Biochemist: The target is UPF0235 protein ATO7_14938 from Oceanococcus atlanticus: MSENSQKEVMLEVRVSPKASRNAINGWHEGRLKISVTAAPDRGKANQAVERLLAAQLGLPRGAVEVVHGHTQRNKRVRLRASQAVLTLLPARR

The starting binder is a nanobody, numbered sequentially along its chain: QVQLQESGGGLVQAGGSLRLSCAVSGITFSIAWMYWYRQAPGKQRELVAIINTEGNKVYADSAKGRFTISRDNTKNTVYLQMDNLKPEDTAVYYCNANVNFINYWGQGTQVTVSS

Folding the sequences together gives this model.
Amino acid sequence: MSENSQKEVMLEVRVSPKASRNAINGWHEGRLKISVTAAPDRGKANQAVERLLAAQLGLPRGAVEVVHGHTQRNKRVRLRASQAVLTLLPARR
Amino acid sequence: QVQLQESGGGLVQAGGSLRLSCAVSGITFSIAWMYWYRQAPGKQRELVAIINTEGNKVYADSAKGRFTISRDNTKNTVYLQMDNLKPEDTAVYYCNANVNFINYWGQGTQVTVSS
């Protein structure tokens, strides 16, 4: 089943919760490193990641969703956006 | 204190062009991601264009091919060149800056495109 397949991007991320500041820290081993100030519990870190990426990439809040790894630091995030948004992230080496 | 001040709006005939400017002070402009948004009466505010710190650009589908975002770090200013304007481009255009995941908004400039 194809849902808006031209406007979907999957990101592999590594999240550091309870950080001193929110930041996108670049890529490491194929994952985009993201620090959030939010606590790790019960989806607060997930919501922080979703909110920060939506704001940074100019996407509606519902366009960013953690879809795997809800209780893990390694997460997969779905962006309902064109592949062009990847050009806004730090360059992979 | 952070200020984002838009200018360059106005009334223009369909097919015409406008260049919007947004002068920024009170933040380190070189590390700011810059955005143009617009809001038409009765509609939600929508993204028009993004330019990041490295000059990479992304456009909404409605703007692609007609609008060009650019920045001048020596003048702390972001621009939106709007060509081939259409009545549906009528809106208040807002400048937005993101620094360390904090958003700062301008007051907006009205663009009105008559047929």
């Amino acid at each position: 089943m194809s849902e808006n397949s031209q406007k979907e991007v999957m990101l592999e991320v590594r999240v550091s919760p309870k950080a001193s500041r929110n930041a996108i820290n670049g890529w490491h081993e194929g994952r985009l490193k993201i620090s959030v100030t939010a606590a790790p519990d019960r989806g607060k870190a997930n919501q922080a990641v979703e909110r920060l990426l939506a704001a940074q990439l100019g996407l509606p809040r519902g366009a960013v969703e953690v879809v795997h790894g809800h209780t893990q630091r390694n997460k997969r995030v779905r962006l309902r956006a064109s592949q062009a948004v990847l050009t806004l992230l730090p360059a992979r080496r | 204190q952070v200020q984002l001040q838009e200018s360059g709006g106005g009334l223009v005939q369909a097919g015409g062009s406008l260049r919007l400017s947004c002068a920024v002070s009170g933040i380190t402009f070189s590390i700011a991601w810059m955005y143009w948004y617009r809001q038409a009466p009765g509609k939600q505010r929508e993204l028009v264009a993004i330019i990041n710190t490295e000059g990479n650009k992304v456009y909404a589908d409605s703007a692609k091919g007609r609008f060009t975002i650019s920045r001048d770090n020596t003048k702390n200013t972001v621009y939106l060149q709007m060509d081939n304007l259409k009545p549906e481009d009528t809106a208040v255009y807002y400048c937005n800056a993101n620094v360390n995941f904090i958003n700062y908004w301008g007051q907006g400039t009205q663009v009105t495109v008559s047929s």

Where do the two meet?

Structural biologist: All the structures here are computed, and each verdict on binding is drawn from them rather than measured. The site centers on the target's helical residues Gln56 and Leu88. In CDR1, the binder's Trp33 lies against both, while Tyr35 rests on Gln56 and hydrogen-bonds to its backbone. From CDR2, Ile50, Asn52 and Val58 gather around target Leu88, and Asn56 bonds to the backbone of target Thr87. Phe101 in CDR3 covers the target's Asn22, Ala23, Ile24, Leu52 and Gln56. In the framework, Leu47 touches target Gly58, and Asp61 forms a salt bridge with target Lys7.

Biochemist: Each round is compared with the parent, the best design so far. Is the N52D variant a weaker or stronger partner for the target?

Structural biologist: Much weaker, the prediction says. The binder's Asn52 touches target Leu88 and hydrogen-bonds to its backbone, whereas the aspartate variant has no reliable pose. Aspartate keeps the shape but trades a hydrogen-bond donor for a charge, which may suit that backbone poorly.

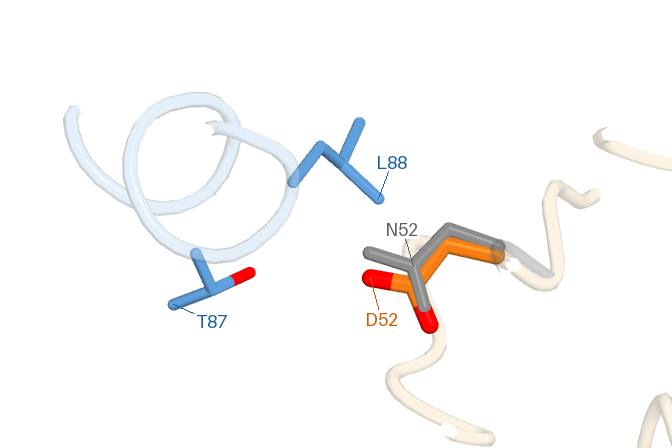
N52D overlaid on the parent's pose near target Thr87 and Leu88, with the old side chain gray, the new one orange and target residues blue. Dashes in these pictures mark polar contacts in a single prediction; the text follows the consensus of the predictions, so the two can differ.

Biochemist: Should I prioritize V58F when choosing which binders to make?

Structural biologist: No, predicted binding falls sharply. The binder's Val58 sits against target Ala84 and Leu88, and with phenylalanine no convincing complex forms. The ring is probably too bulky for that space.

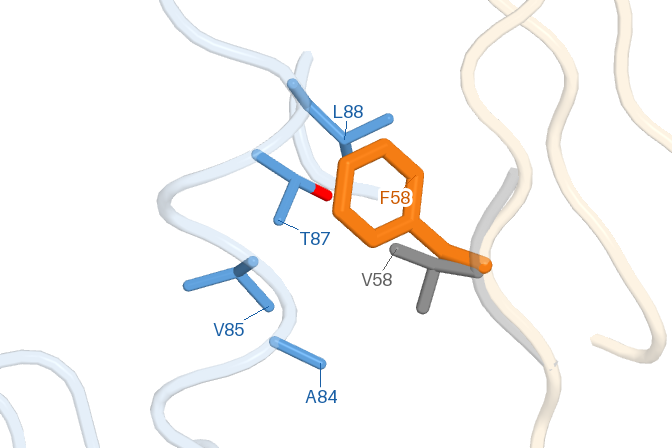
V58F overlaid on the parent's pose, beside target Ala84, Val85, Thr87 and Leu88.

Biochemist: Does the binder bind better with W33N+F101L?

Structural biologist: No, it is predicted to do far worse, with no dependable pose. Asparagine offers little of the surface Trp33 lays over target Gln56 and Leu88, and leucine changes the CDR3 contact around target Ile24 at the same time. This round cannot separate their effects.

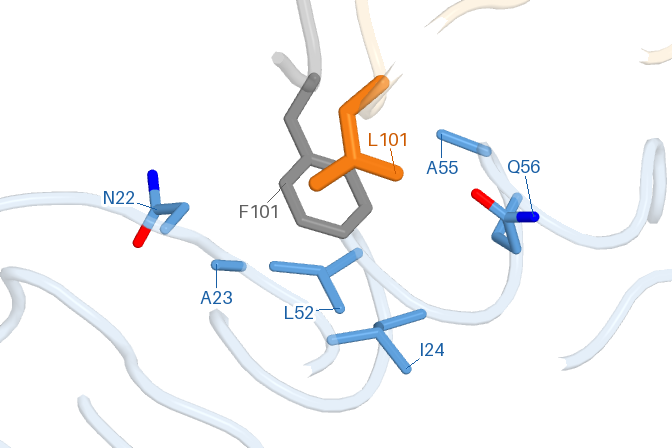
The F101L substitution with target Asn22, Ala23, Ile24, Leu52 and Gln56.

Biochemist: Is N52F a weaker or stronger partner?

Structural biologist: Far weaker, it appears from the model, which cannot place it with confidence. A phenyl ring cannot make asparagine's bond to the backbone of target Leu88. Taken with N52D, this suggests the position wants a small, neutral, polar group.

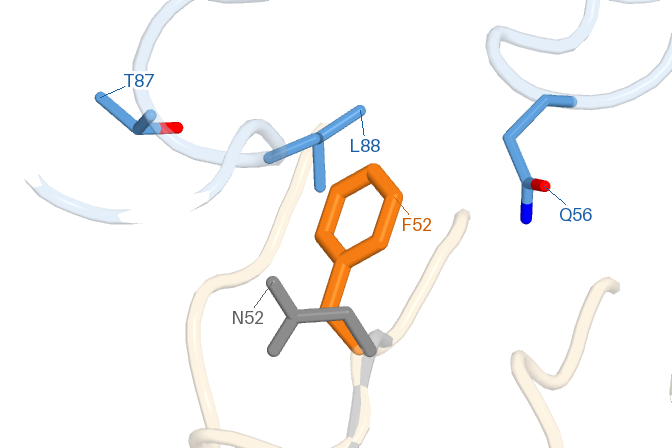
N52F overlaid on the parent's pose, near target Gln56, Thr87 and Leu88.

Biochemist: Should I put I50A+F101Y high on my list?

Structural biologist: No, expected binding drops steeply and the pose becomes uncertain. Alanine shortens the side chain that meets target Leu57 and Leu88, while tyrosine adds a hydroxyl to the ring lying on target Ile24 and Leu52. Either change, or the pairing, could be responsible.

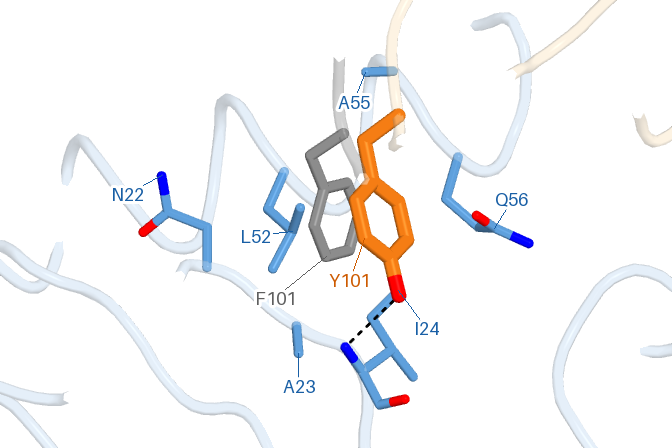
The F101Y substitution with target Asn22, Ala23, Ile24, Leu52 and Gln56.

Biochemist: Does F101G improve binding?

Structural biologist: No, the prediction is much worse, with no settled pose. Glycine removes the whole side chain covering the target's Asn22 to Ile24, Leu52 and Gln56. It may also make CDR3 floppier.

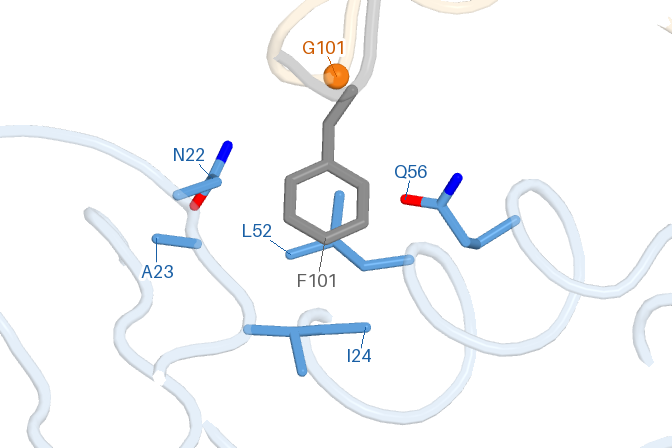
F101G overlaid on the parent's pose, facing target Asn22, Ala23, Ile24, Leu52 and Gln56.

Biochemist: Is the N100S variant weaker or stronger?

Structural biologist: Weaker, by the computation. Neither asparagine nor serine at this CDR3 position keeps a steady hold on the target, so the contacts don't explain the loss. An effect on loop shape is possible.

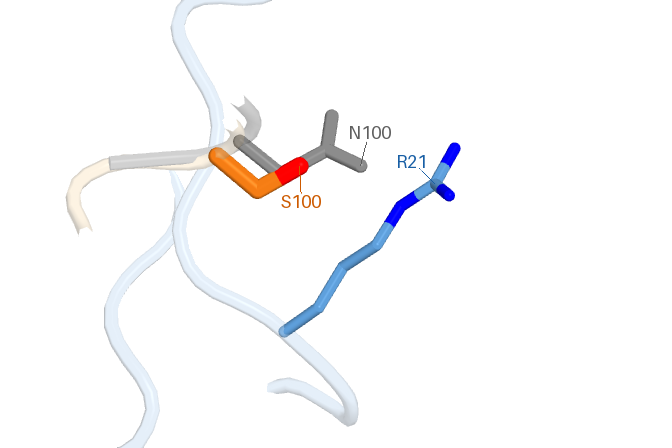
N100S shown with target Arg21.

Biochemist: Should I prioritize F101D?

Structural biologist: There's no particular reason to; predicted binding is about unchanged. Aspartate gives up the ring's contacts with target Ala23, Ile24, Leu52 and Gln56, but still touches Asn22 and now hydrogen-bonds to it. That bond may offset the lost packing, so an aromatic ring is apparently not essential. The starting design remains the parent.

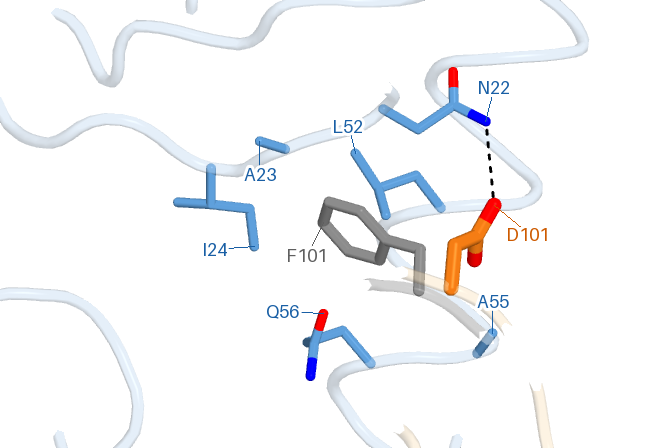
F101D with target Asn22, Ala23, Ile24, Leu52 and Gln56.

Biochemist: Does the nanobody bind better with Y35Q?

Structural biologist: No, far worse in the prediction, and no trustworthy pose emerges. Tyr35 both leans on target Gln56 and bonds to its backbone. Glutamine can form hydrogen bonds too, but probably lacks the reach and rigid surface to do both jobs.

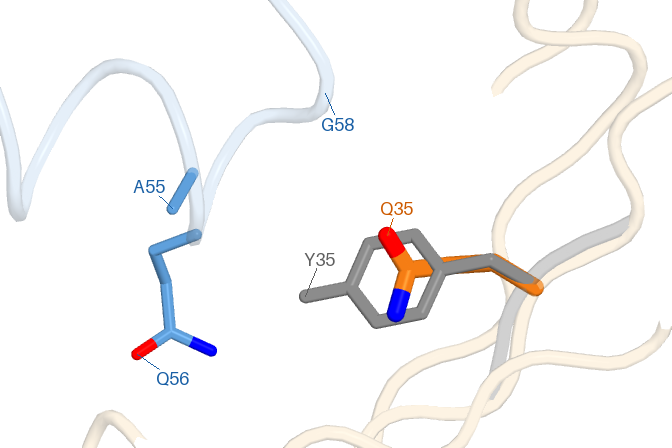
Y35Q overlaid on the parent's pose, near target Ala55, Gln56 and Gly58.

Biochemist: Does I50L+N98Y make a weaker or stronger partner?

Structural biologist: A much weaker one, the model suggests, without a well-defined pose. Leucine moves the branch of the side chain touching target Leu57 and Leu88. Tyrosine puts a large ring in CDR3 where Asn98 only grazes target Gln56. Crowding is plausible, but I can't assign it to either substitution.

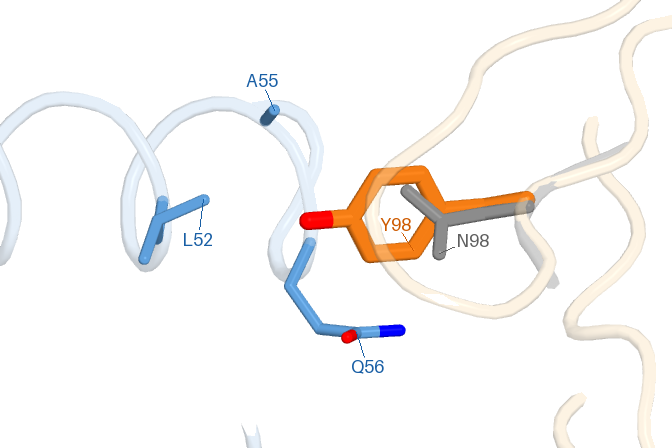
N98Y overlaid on the parent's pose, near target Leu52, Ala55 and Gln56.

Biochemist: Should I prioritize W33Y+I50A?

Structural biologist: Yes, predicted binding rises, and this becomes the parent. Both smaller side chains still touch target Leu88, though Tyr33 lets go of target Gln56 and Ala50 of target Leu57.

Their neighbors shift as well. The binder's Asn52 leaves Leu88 and bonds to the backbone of target Thr87, Val58 moves from target Ala84 to Val85, and Asn98 gains a hydrogen bond to target Gln56. Less bulk around Leu88 may let the binder settle differently. The credit belongs to the pair, since I50A fares badly alongside F101Y and neither substitution appears alone.

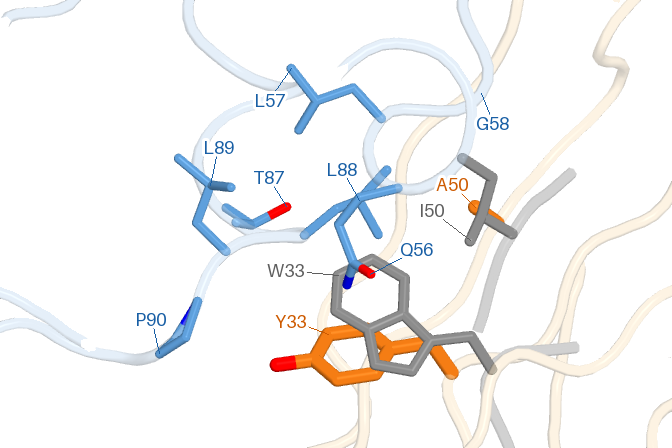
W33Y+I50A with target Gln56, Leu57, Gly58, Thr87 and Leu88.

Biochemist: On this new parent, does Y35Q give better binding?

Structural biologist: No, it is again predicted to be far worse, with no secure pose. Tyr35 keeps its packing and backbone bond at target Gln56 through the rearrangement. The same loss in both backgrounds suggests it is an anchor.

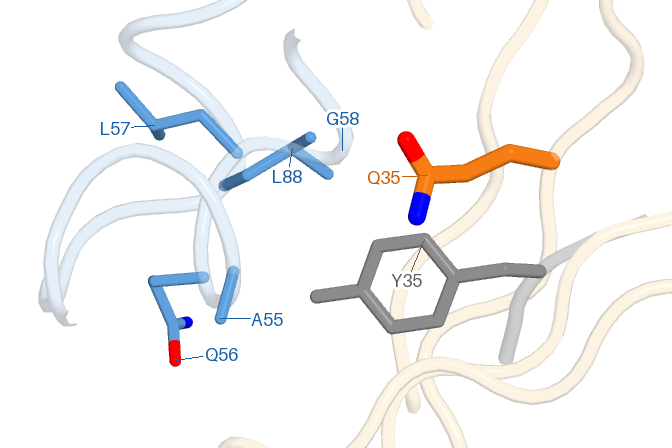
Y35Q with target Ala55, Gln56, Leu57, Gly58 and Leu88.

Biochemist: Is Y35D+N52R a weaker or stronger partner?

Structural biologist: Far weaker, as modelled, and its placement is unresolved. Both residues being replaced bond to the target's backbone, Tyr35 at Gln56 and Asn52 at Thr87. Aspartate is probably too short and arginine too long to stand in, though their separate costs are unknown.

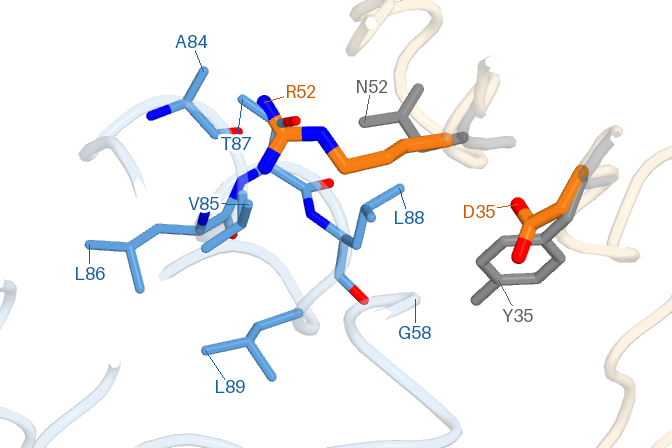
Y35D+N52R overlaid on the parent's pose, near target Gly58, Thr87 and Leu88.

Biochemist: Should I favor Y33R?

Structural biologist: No, computed binding falls a long way, and no firm pose remains. Tyr33 rests on target Leu88, and a flexible, charged arginine is probably a poor substitute for a ring against that hydrophobic side chain.

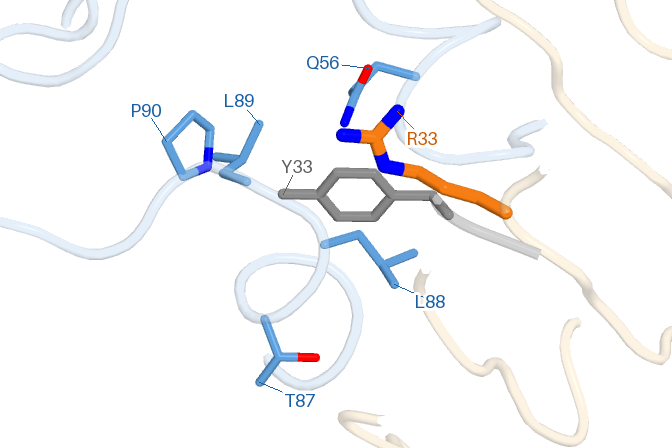
Y33R with target Gln56, Thr87, Leu88, Leu89 and Pro90.

Biochemist: Does binding improve with Y33R+F101R?

Structural biologist: No, it is expected to be much worse, again without a credible pose. In this parent Phe101 touches target Ala23, Ile24 and Gln56, a partly nonpolar surface that may not suit arginine. But Y33R alone already causes a large loss, so we learn only that F101R doesn't rescue it.

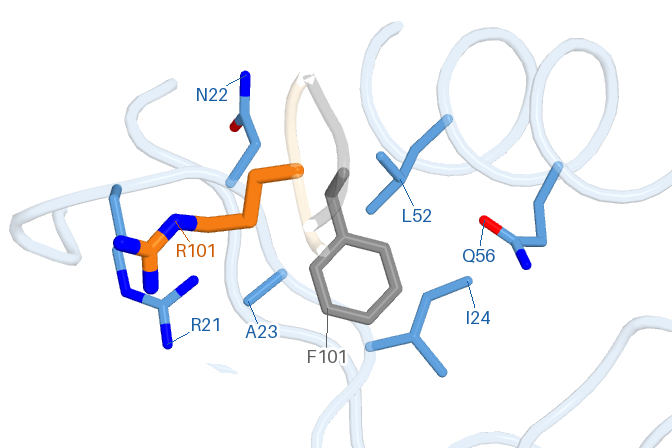
F101R overlaid on the parent's pose, near target Arg21, Asn22, Ala23, Ile24 and Gln56.

Biochemist: Is the Y33F+N56T variant weaker or stronger?

Structural biologist: Much weaker, according to the prediction, which finds no clear pose. Phenylalanine keeps a ring for target Leu88 and loses only the hydroxyl, and the binder's Asn56 has no steady target contact in this parent. The contacts don't account for so large a drop, and either substitution could be behind it.

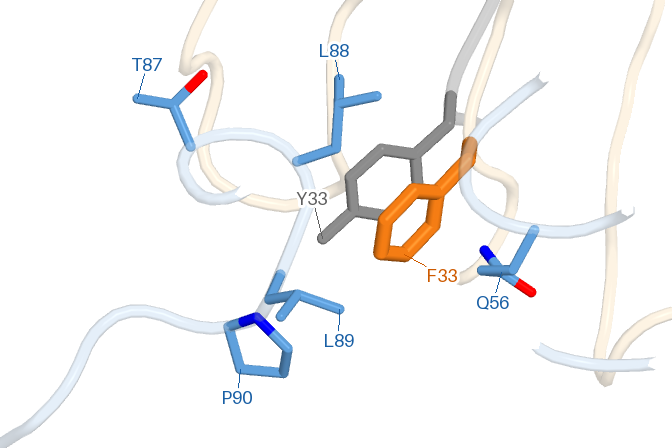
Y33F with target Gln56, Thr87, Leu88, Leu89 and Pro90.

Biochemist: Should I prioritize Y33V+N98Q?

Structural biologist: No, modelled binding falls heavily and the pose is in doubt. Valine may be too short to reach target Leu88, and glutamine's extra methylene could misplace the amide that Asn98 offers target Gln56. Their effects can't be separated here.

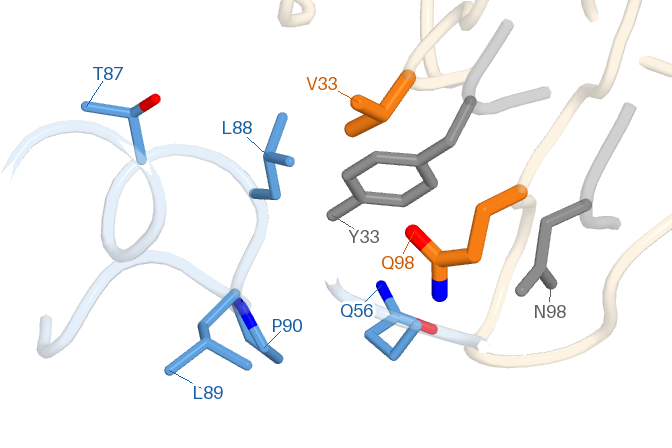
Y33V+N98Q with target Gln56, Thr87, Leu88, Leu89 and Pro90.

Biochemist: Does the binder bind the target better with F101L?

Structural biologist: Yes, it is predicted to bind far better, and it becomes the parent. Leucine keeps phenylalanine's contacts with target Ala23, Ile24 and Gln56 and regains Asn22 and Leu52. The binder's Val58 also shifts from target Val85 to Thr87. A compact, branched side chain seems to fit this patch better than a flat ring. The earlier loss with W33N+F101L may therefore reflect W33N or the different background.

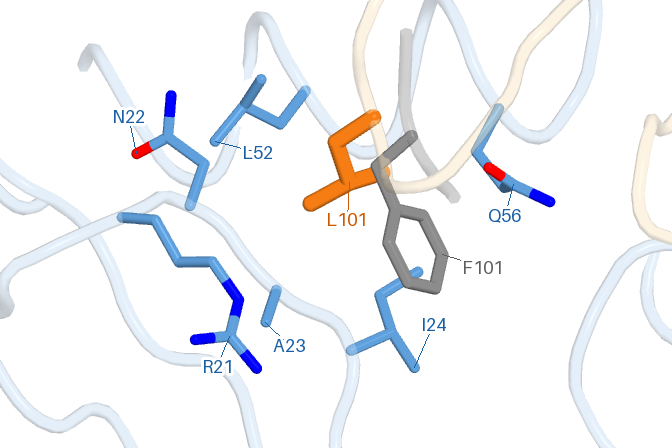
F101L with target Asn22, Ala23, Ile24, Leu52 and Gln56.

Biochemist: Which design comes out best overall?

Structural biologist: The one carrying W33Y+I50A+F101L, which has a confidently modelled interface and is predicted to bind far better than the start. Its sequence is: QVQLQESGGGLVQAGGSLRLSCAVSGITFSIAYMYWYRQAPGKQRELVAAINTEGNKVYADSAKGRFTISRDNTKNTVYLQMDNLKPEDTAVYYCNANVNLINYWGQGTQVTVSS

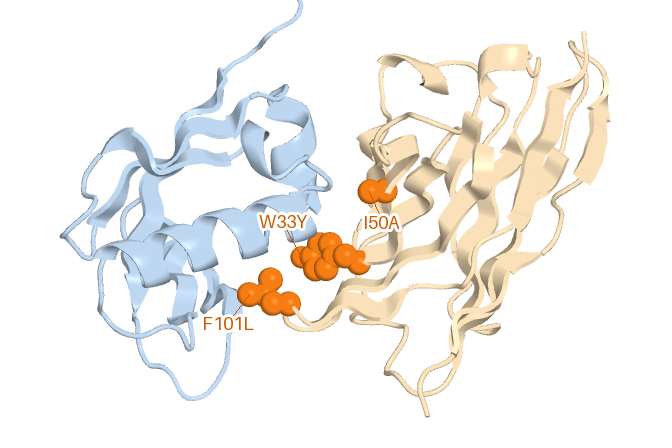
The whole final complex, with the target pale blue, the binder pale orange and the side chains that differ from the start as orange spheres.

Biochemist: So what does this target want from a binder?

Structural biologist: The predictions favor close but uncrowded packing around target Leu88, supplied by the binder's Tyr33 and Ala50 as a pair, with Val58 alongside. They favor well-placed, neutral hydrogen-bonding groups: Tyr35 to the backbone of target Gln56, Asn52 to the backbone of target Thr87, and Asn98 to Gln56. Framework Leu47 stays against target Gly58. For the patch formed by the target's Asn22, Ala23, Ile24, Leu52 and Gln56, they favor a medium-sized aliphatic residue, leucine, at binder position 101, although aspartate roughly matches phenylalanine in the starting design.

On the binder, they argue against arginine at 33, glutamine at 35, aspartate or phenylalanine at 52, phenylalanine at 58 and glycine at 101. They also favor keeping Asn100, even though it makes no steady contact with the target.